Mutating a minibinder against glutathione peroxidase

The target is glutathione peroxidase from Alphaproteobacteria.

Target sequence: MRNLLNTGLCGFICLMIGNSAMASDKATNAYDFSFPSIDGGEIDLADYRGKAVLVVNTASMCGYTPQYTGLQALWSDYRADGLVVLGVPSGDFGGQEYADDSEIKDFCTVNFDVDFPMTTKQSVRGEDAHPFFKWAEAELGSDQAPKWNFHKYLVDPNGNLVASFATRIKPEDDVVVSAIKEALSGS

Starting binder: MTQEEFVDKFFDENNLSDEQEDKVLRLPGFEMGRKIFQELFEFYLENGLEKGMKKMKEIFKKVLQ

Co-folded model of the target and the binder:
Amino acid sequence: MRNLLNTGLCGFICLMIGNSAMASDKATNAYDFSFPSIDGGEIDLADYRGKAVLVVNTASMCGYTPQYTGLQALWSDYRADGLVVLGVPSGDFGGQEYADDSEIKDFCTVNFDVDFPMTTKQSVRGEDAHPFFKWAEAELGSDQAPKWNFHKYLVDPNGNLVASFATRIKPEDDVVVSAIKEALSGS
Amino acid sequence: MTQEEFVDKFFDENNLSDEQEDKVLRLPGFEMGRKIFQELFEFYLENGLEKGMKKMKEIFKKVLQ
């Protein structure tokens, strides 16, 4: 009768403590996220370890579409230094995106010579947002979350979210270029 | 000042939201540097900044309301 009470209590406590500690250490880095690629397959952000990633929500029928040219220039100029430009098409702001991903890709390629990686169309705000955008809003706050198309998030080479840039800030503006250079040099 | 800087100054002075800027940039259509912005910039160069801003506000009155 003495052995039954002592054995049951000790075993359960040790197991529960171990599992809880390991589970709580698991999150909140950009490398936990992936997107479906507009070209098929997956874009796993963990594959970009050691690179800076500029994540931009885009829309094809937006007055800010000239920013595609600046984004392509950043990609061309800095990809050898470890920059990735990642376009995330969305209809969340004004419904200004095509329904078909093939039309999105054709628009960007034909009109702006875009060849940086792009995802399929995603939600980028609210409860239905892609997990990356929910995470980014939690990290930097709602005041630095997308308010319109062509909002920009900067992920550093360690997977940390280090900056955001509002829609009106152009990809070629000094504040964006300087932040990219700083992220690339700090690794 | 450049034409782009003149347009950006208009957006700043009127505290336009990104949505309102998008509407202005799309009129008429999806092109930046359109003839209307060029004509407004030329008007500013001839008449001064205050009159230039006032004329631009008049043209985009519906978007700003």

All structures and outcomes here are computed predictions, not measurements.

Trial 1 puts Glu4Leu, Asp12Thr and Arg26Ala into the starting binder. Predicted affinity is lower, so the start remains the template, meaning the best design so far. In the template, Glu4 and Asp12 on helix 1 form salt bridges with target Lys170 and Arg168, respectively, while Arg26 on helix 2 rests against target Cys62 and Gly63. The variant has no reliable pose, and either the lost charges or the lost bulk could be responsible.

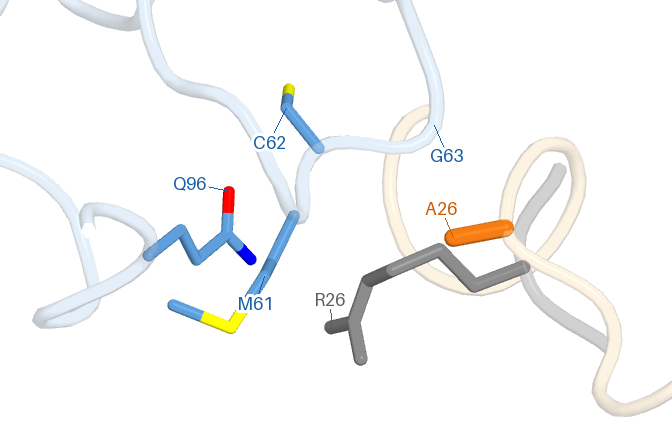
Arg26Ala near target Cys62 and Gly63, with the old side chain gray, the new one orange and target residues blue. In every panel, a dashed line is a polar contact in that particular model; the text counts only contacts that most of the models share.

Trial 2 pairs Asp18Thr with Arg26Leu. Predicted affinity is about the same, and the template stays. Thr18 lies against target Trp148 and Thr167 as aspartate does, and Leu26 keeps the contact with target Cys62 and Gly63, suggesting that position 26 needs bulk more than charge. A few contacts shift elsewhere, including loss of Glu4's salt bridge to target Lys170.

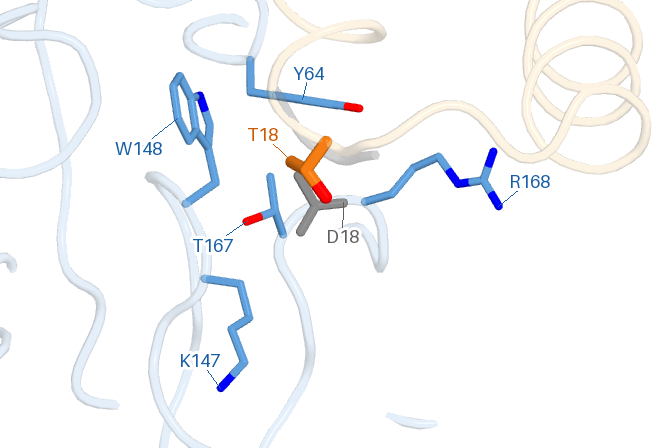
Asp18Thr beside target Trp148 and Thr167.

With Glu19Gln, Glu21Asp and Asp22Glu, trial 3 has lower predicted affinity and is set aside. These mutations look conservative, but the template's Asp22 hydrogen-bonds to target Gln96, Trp148 and the Gly63 backbone, while its Glu21 reaches target Tyr64 and Arg168. Hydrogen bonds are sensitive to distance, so an extra carbon at position 22 may spoil the fit, though the variant cannot be placed confidently enough to check.

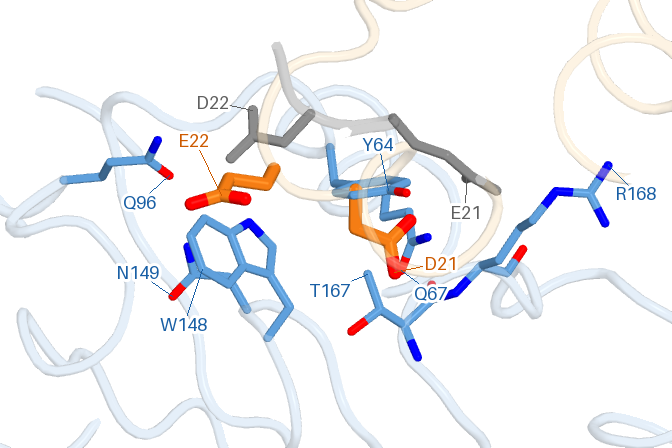
Asp22Glu and Glu21Asp among target Tyr64, Gln96, Trp148 and Arg168.

Trial 4 makes one mutation in a binder loop, Phe30Ser. Predicted affinity is higher, and this becomes the template. The phenylalanine only grazes target Thr65, and serine makes no lasting contact. Elsewhere, binder Phe11 takes over from Glu21 in packing against target Arg168. The benefit may be indirect, through a change in how the binder sits.

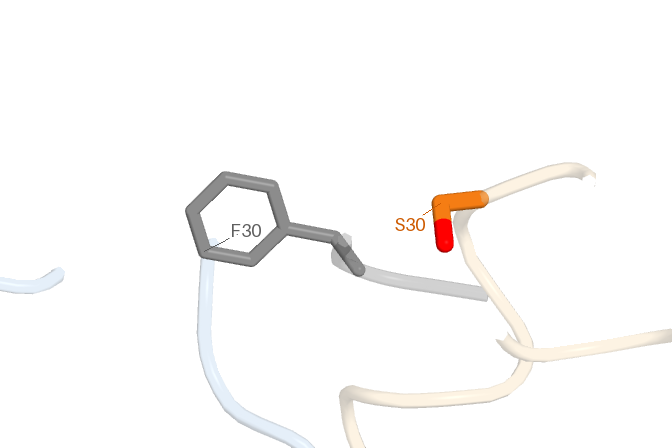
Phe30Ser, with no target residue close enough to show.

Gly29Gln, on helix 2, gives trial 5 higher predicted affinity and is kept. Glycine offers the target no steady contact, whereas glutamine hydrogen-bonds to the backbone of target Cys62. Its long polar side chain seems to bridge a gap, outweighing the loss of binder Arg26's contact with the same cysteine.

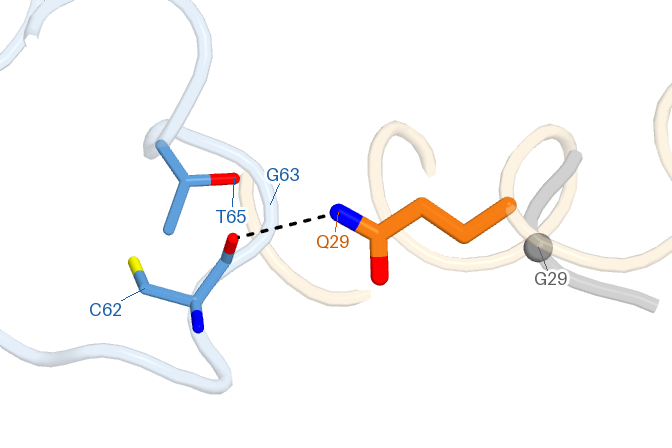
Gly29Gln near target Cys62, Gly63 and Thr65.

Trial 6 combines Glu13Val, Lys23Arg and Met32Glu, leaving predicted affinity essentially unchanged and the template in place. None of these positions engages the target before or after, which probably explains the tolerance for altered charge. Binder Arg26 regains its contact with target Cys62, to no evident benefit.

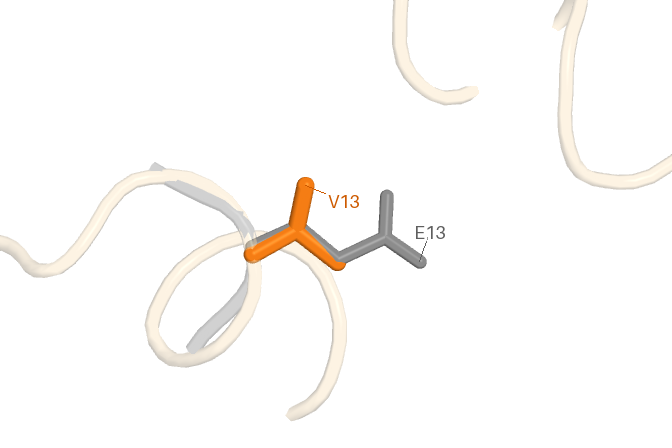
Glu13Val, with no target residue in range.

Trial 7 introduces Phe11Met, Glu19Trp and Asp22Ile. Predicted affinity is far lower, no dependable pose emerges, and the mutations are dropped. In the template, Phe11 leans on target Arg168 and Glu19 on target Trp148. Isoleucine cannot reproduce Asp22's side-chain hydrogen bonds, making it a likely culprit, although a bulky tryptophan at 19 could also crowd the site.

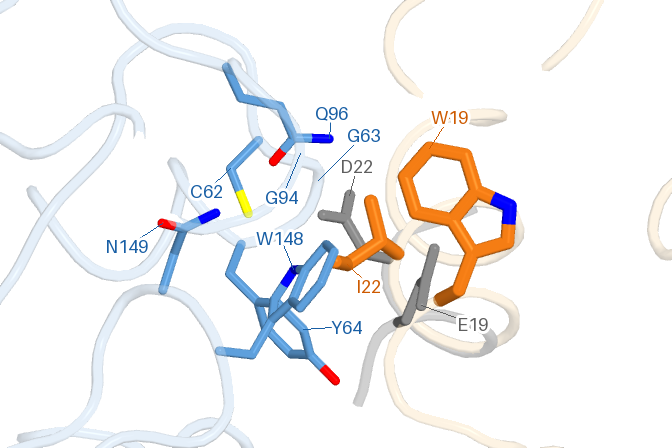
Asp22Ile and Glu19Trp near target Tyr64, Gln96 and Trp148.

In trial 8, Glu21Gly yields higher predicted affinity and joins the template. The glutamate looks useful, with a hydrogen bond to target Tyr64 and a salt bridge to target Arg168, while glycine merely brushes the tyrosine. However, binder Asp18 gains a backbone hydrogen bond to that tyrosine. Removing the side chain may let helix 2 settle more comfortably against the target.

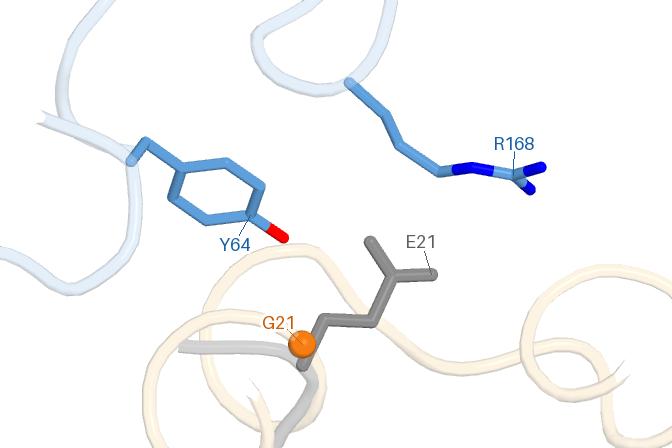
Glu21Gly beside target Tyr64 and Arg168.

Trial 9 brings in Phe11Leu, Asp12Glu and Phe60Tyr. All three carry forward, as predicted affinity is higher. Leu11 keeps the packing against target Arg168 and adds a backbone hydrogen bond to it, Glu12 gives up the salt bridge to that arginine, and Tyr60 stays off the interface. The arginine also gains a backbone hydrogen bond from binder Leu16 and a salt bridge with binder Asp18, while Asp22 adds a backbone hydrogen bond to target Tyr64. A better fit around the arginine is plausible, but no single mutation can take the credit.

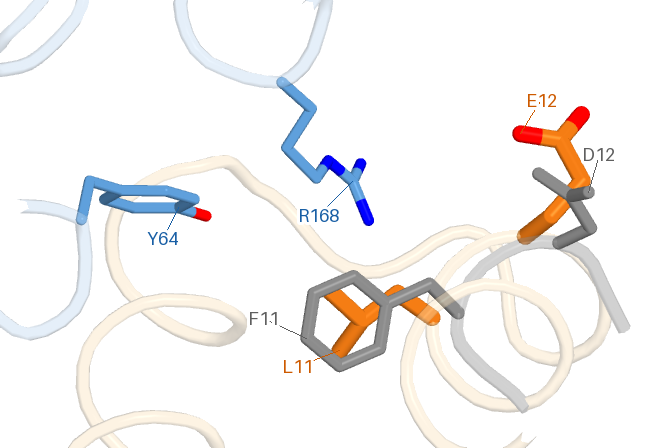
Phe11Leu and Asp12Glu near target Tyr64 and Arg168.

Arg26Ser and Lys61Gln make up trial 10, whose predicted affinity is far lower. Neither is kept, and the variant's pose is uncertain. The template's Lys61 has no steady target contact, whereas its Arg26 covers target Cys62 and Gly63. The likelier explanation is that serine is too short to do the same.

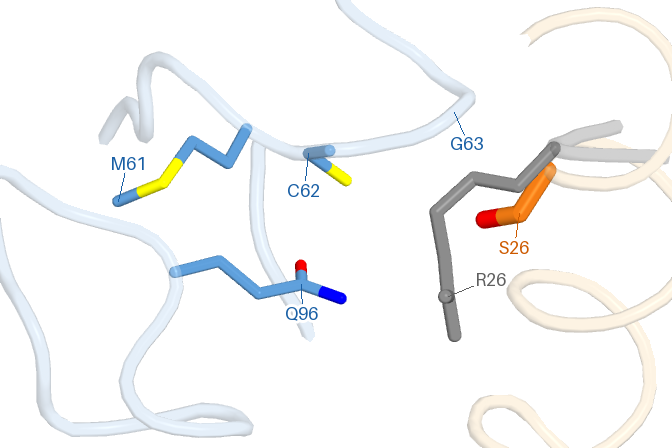
Arg26Ser beside target Cys62 and Gly63.

Trial 11 tests Leu27Ala on helix 2 and Leu64Ile on helix 4. Predicted affinity comes out higher, and both enter the template. Neither binder position has a steady target partner before or after, so the contacts do not explain the gain.

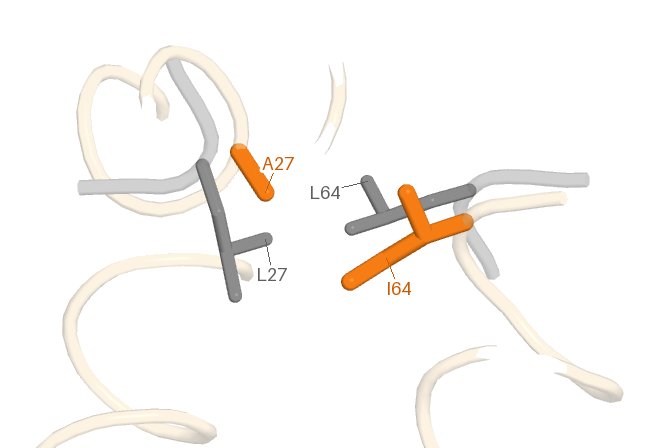
Leu27Ala and Leu64Ile, with no target residue nearby.

Pro28Ile, Lys55Arg and Lys62Glu together give trial 12 higher predicted affinity, making it the new template. None contacts the target directly, but binder Gln29 now hydrogen-bonds to the backbone of target Gly63 and packs there in place of Arg26. Binder Glu4 also ends up near the like charge of target Glu172. Replacing proline, which tends to distort helices, may reposition its neighbor Gln29, though that mutation is not tested alone.

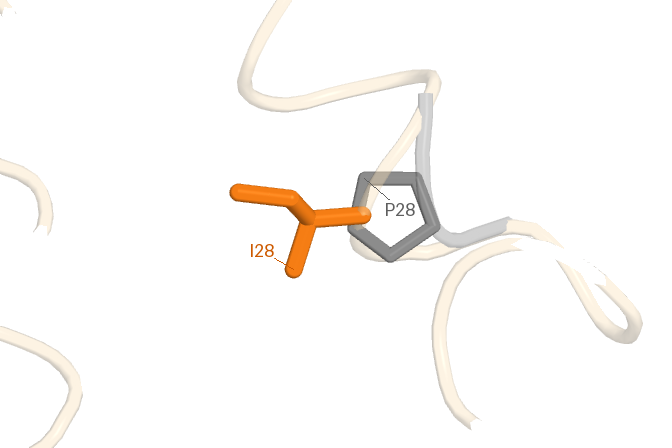
Pro28Ile, with no target residue close enough to draw.

Trial 13 tries Glu12Tyr, Asp18Trp and Asp22His. Predicted affinity is much lower, with no trustworthy pose, and the template stands. Its Glu12 hardly reaches the target, but Asp18 pairs with target Arg168 and Asp22 bonds to target Gly63, Gln96 and Trp148. Swapping small acids for rings probably both crowds this region and breaks its polar network.

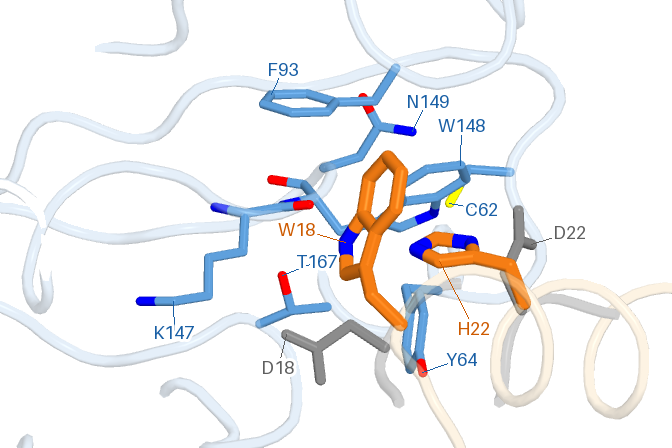
Asp18Trp and Asp22His among target Tyr64, Trp148 and Thr167.

Trial 14 combines Arg26Ser with Gln38Lys and Lys51Glu. It is discarded, with far lower predicted affinity and no confident placement. Of the three original residues, only Arg26 touches the target, at Cys62. Serine at 26 has now fared badly with different companions, strengthening the inference that this position needs a larger side chain.

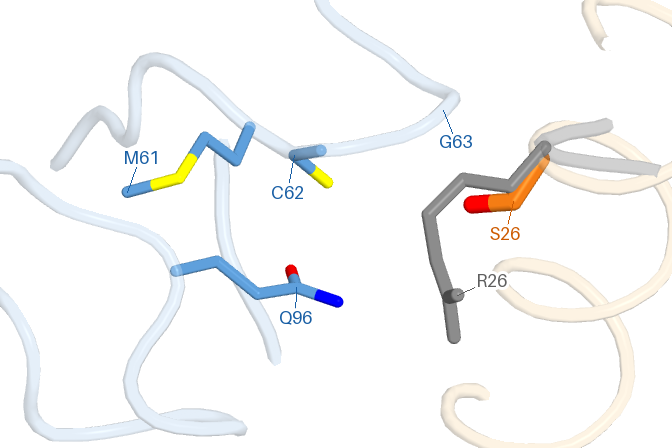
Arg26Ser near target Met61, Cys62, Gly63 and Gln96.

Glu19Ser alone, in trial 15, leaves predicted affinity about level and is not adopted. Serine lies against target Trp148 just as glutamate does, so this contact appears to need neither a negative charge nor a long side chain.

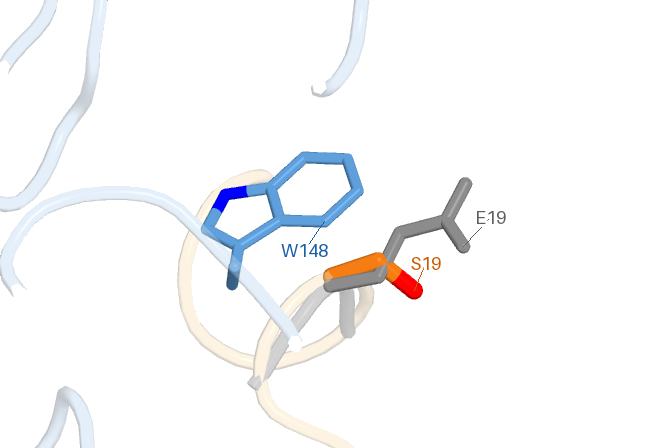
Glu19Ser beside target Trp148.

Trial 16 applies Phe6Leu, Gln29Gly and Arg55Lys. Predicted affinity is far lower, so the template holds. Glycine loses Gln29's hydrogen bond and packing at target Gly63, the pose shifts, and binder Arg26 leaves target Cys62. Positions 6 and 55 make no steady target contact in either form. Together with trial 5, this points to the missing glutamine, although Phe6Leu could affect the binder's fold.

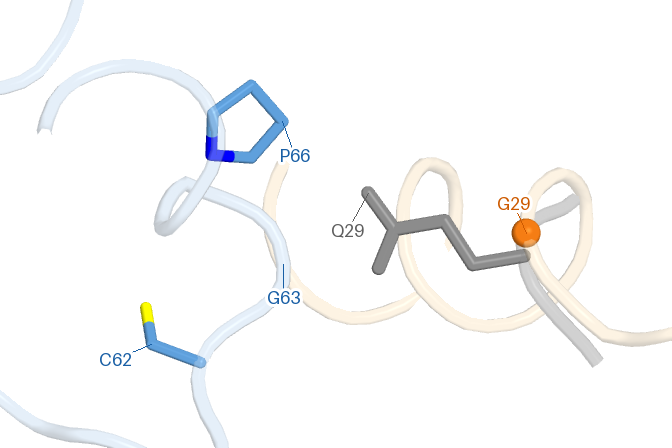
Gln29Gly near target Cys62, Gly63 and Pro66.

Trial 17 makes the single mutation Glu4Asp. Predicted affinity is far lower, and glutamate is retained. The template's Glu4 both packs against target Lys170 and forms a salt bridge with it. Aspartate has the same charge but is one carbon shorter, so reach may matter. That reading is tentative, since the variant has no reliable pose and trial 2 loses this bridge in an earlier template without evident cost.

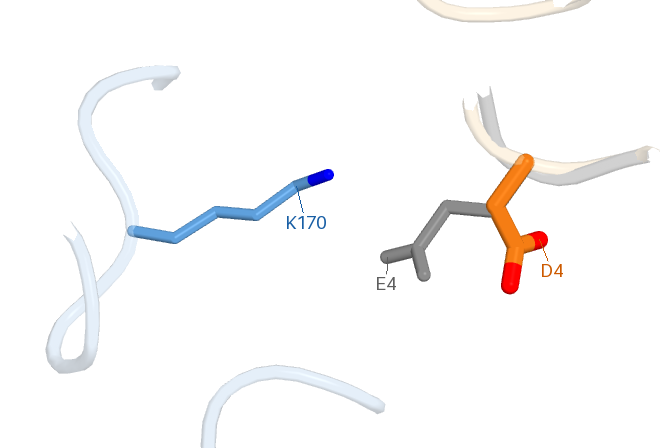
Glu4Asp beside target Lys170.

The best design overall comes from trial 12, with a confidently modelled interface and far higher predicted affinity than the start. It carries Phe11Leu, Asp12Glu, Glu21Gly, Leu27Ala, Pro28Ile, Gly29Gln, Phe30Ser, Lys55Arg, Phe60Tyr, Lys62Glu and Leu64Ile.

Final binder: MTQEEFVDKFLEENNLSDEQGDKVLRAIQSEMGRKIFQELFEFYLENGLEKGMKRMKEIYKEVIQ

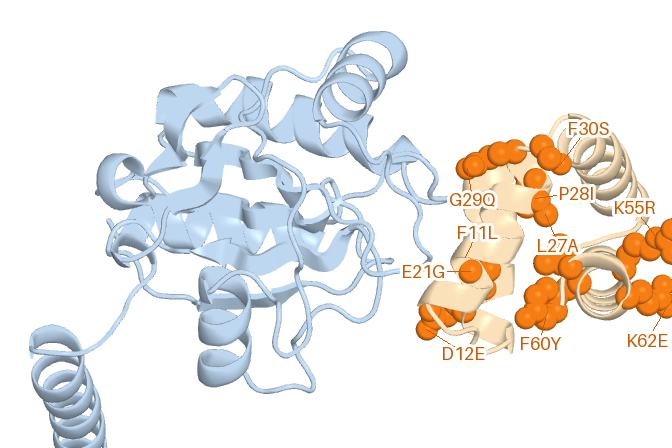
The final complex, with the target pale blue, the binder pale orange and side chains that differ from the start as orange spheres.

The predictions favor a binder whose helix 2 carries Asp22 to hydrogen-bond with target Gly63, Tyr64, Gln96 and Trp148, supported by a small residue such as Asp18 near target Thr167 and Arg168. Along target Cys62 to Tyr64, they favor glycine at 21, a sizable side chain at 26 and glutamine at 29, alongside Leu25, which is never varied. From helix 1, the favored design offers Glu4 and Asp8 to target Lys170 and Leu11 to target Arg168, which also bonds to the backbone of binder Leu16.

The clearest thing to avoid is shortening Glu4 to aspartate. Combined mutations also argue against replacing Asp22, putting a large ring at 18, shrinking position 26 to alanine or serine, and returning position 29 to glycine.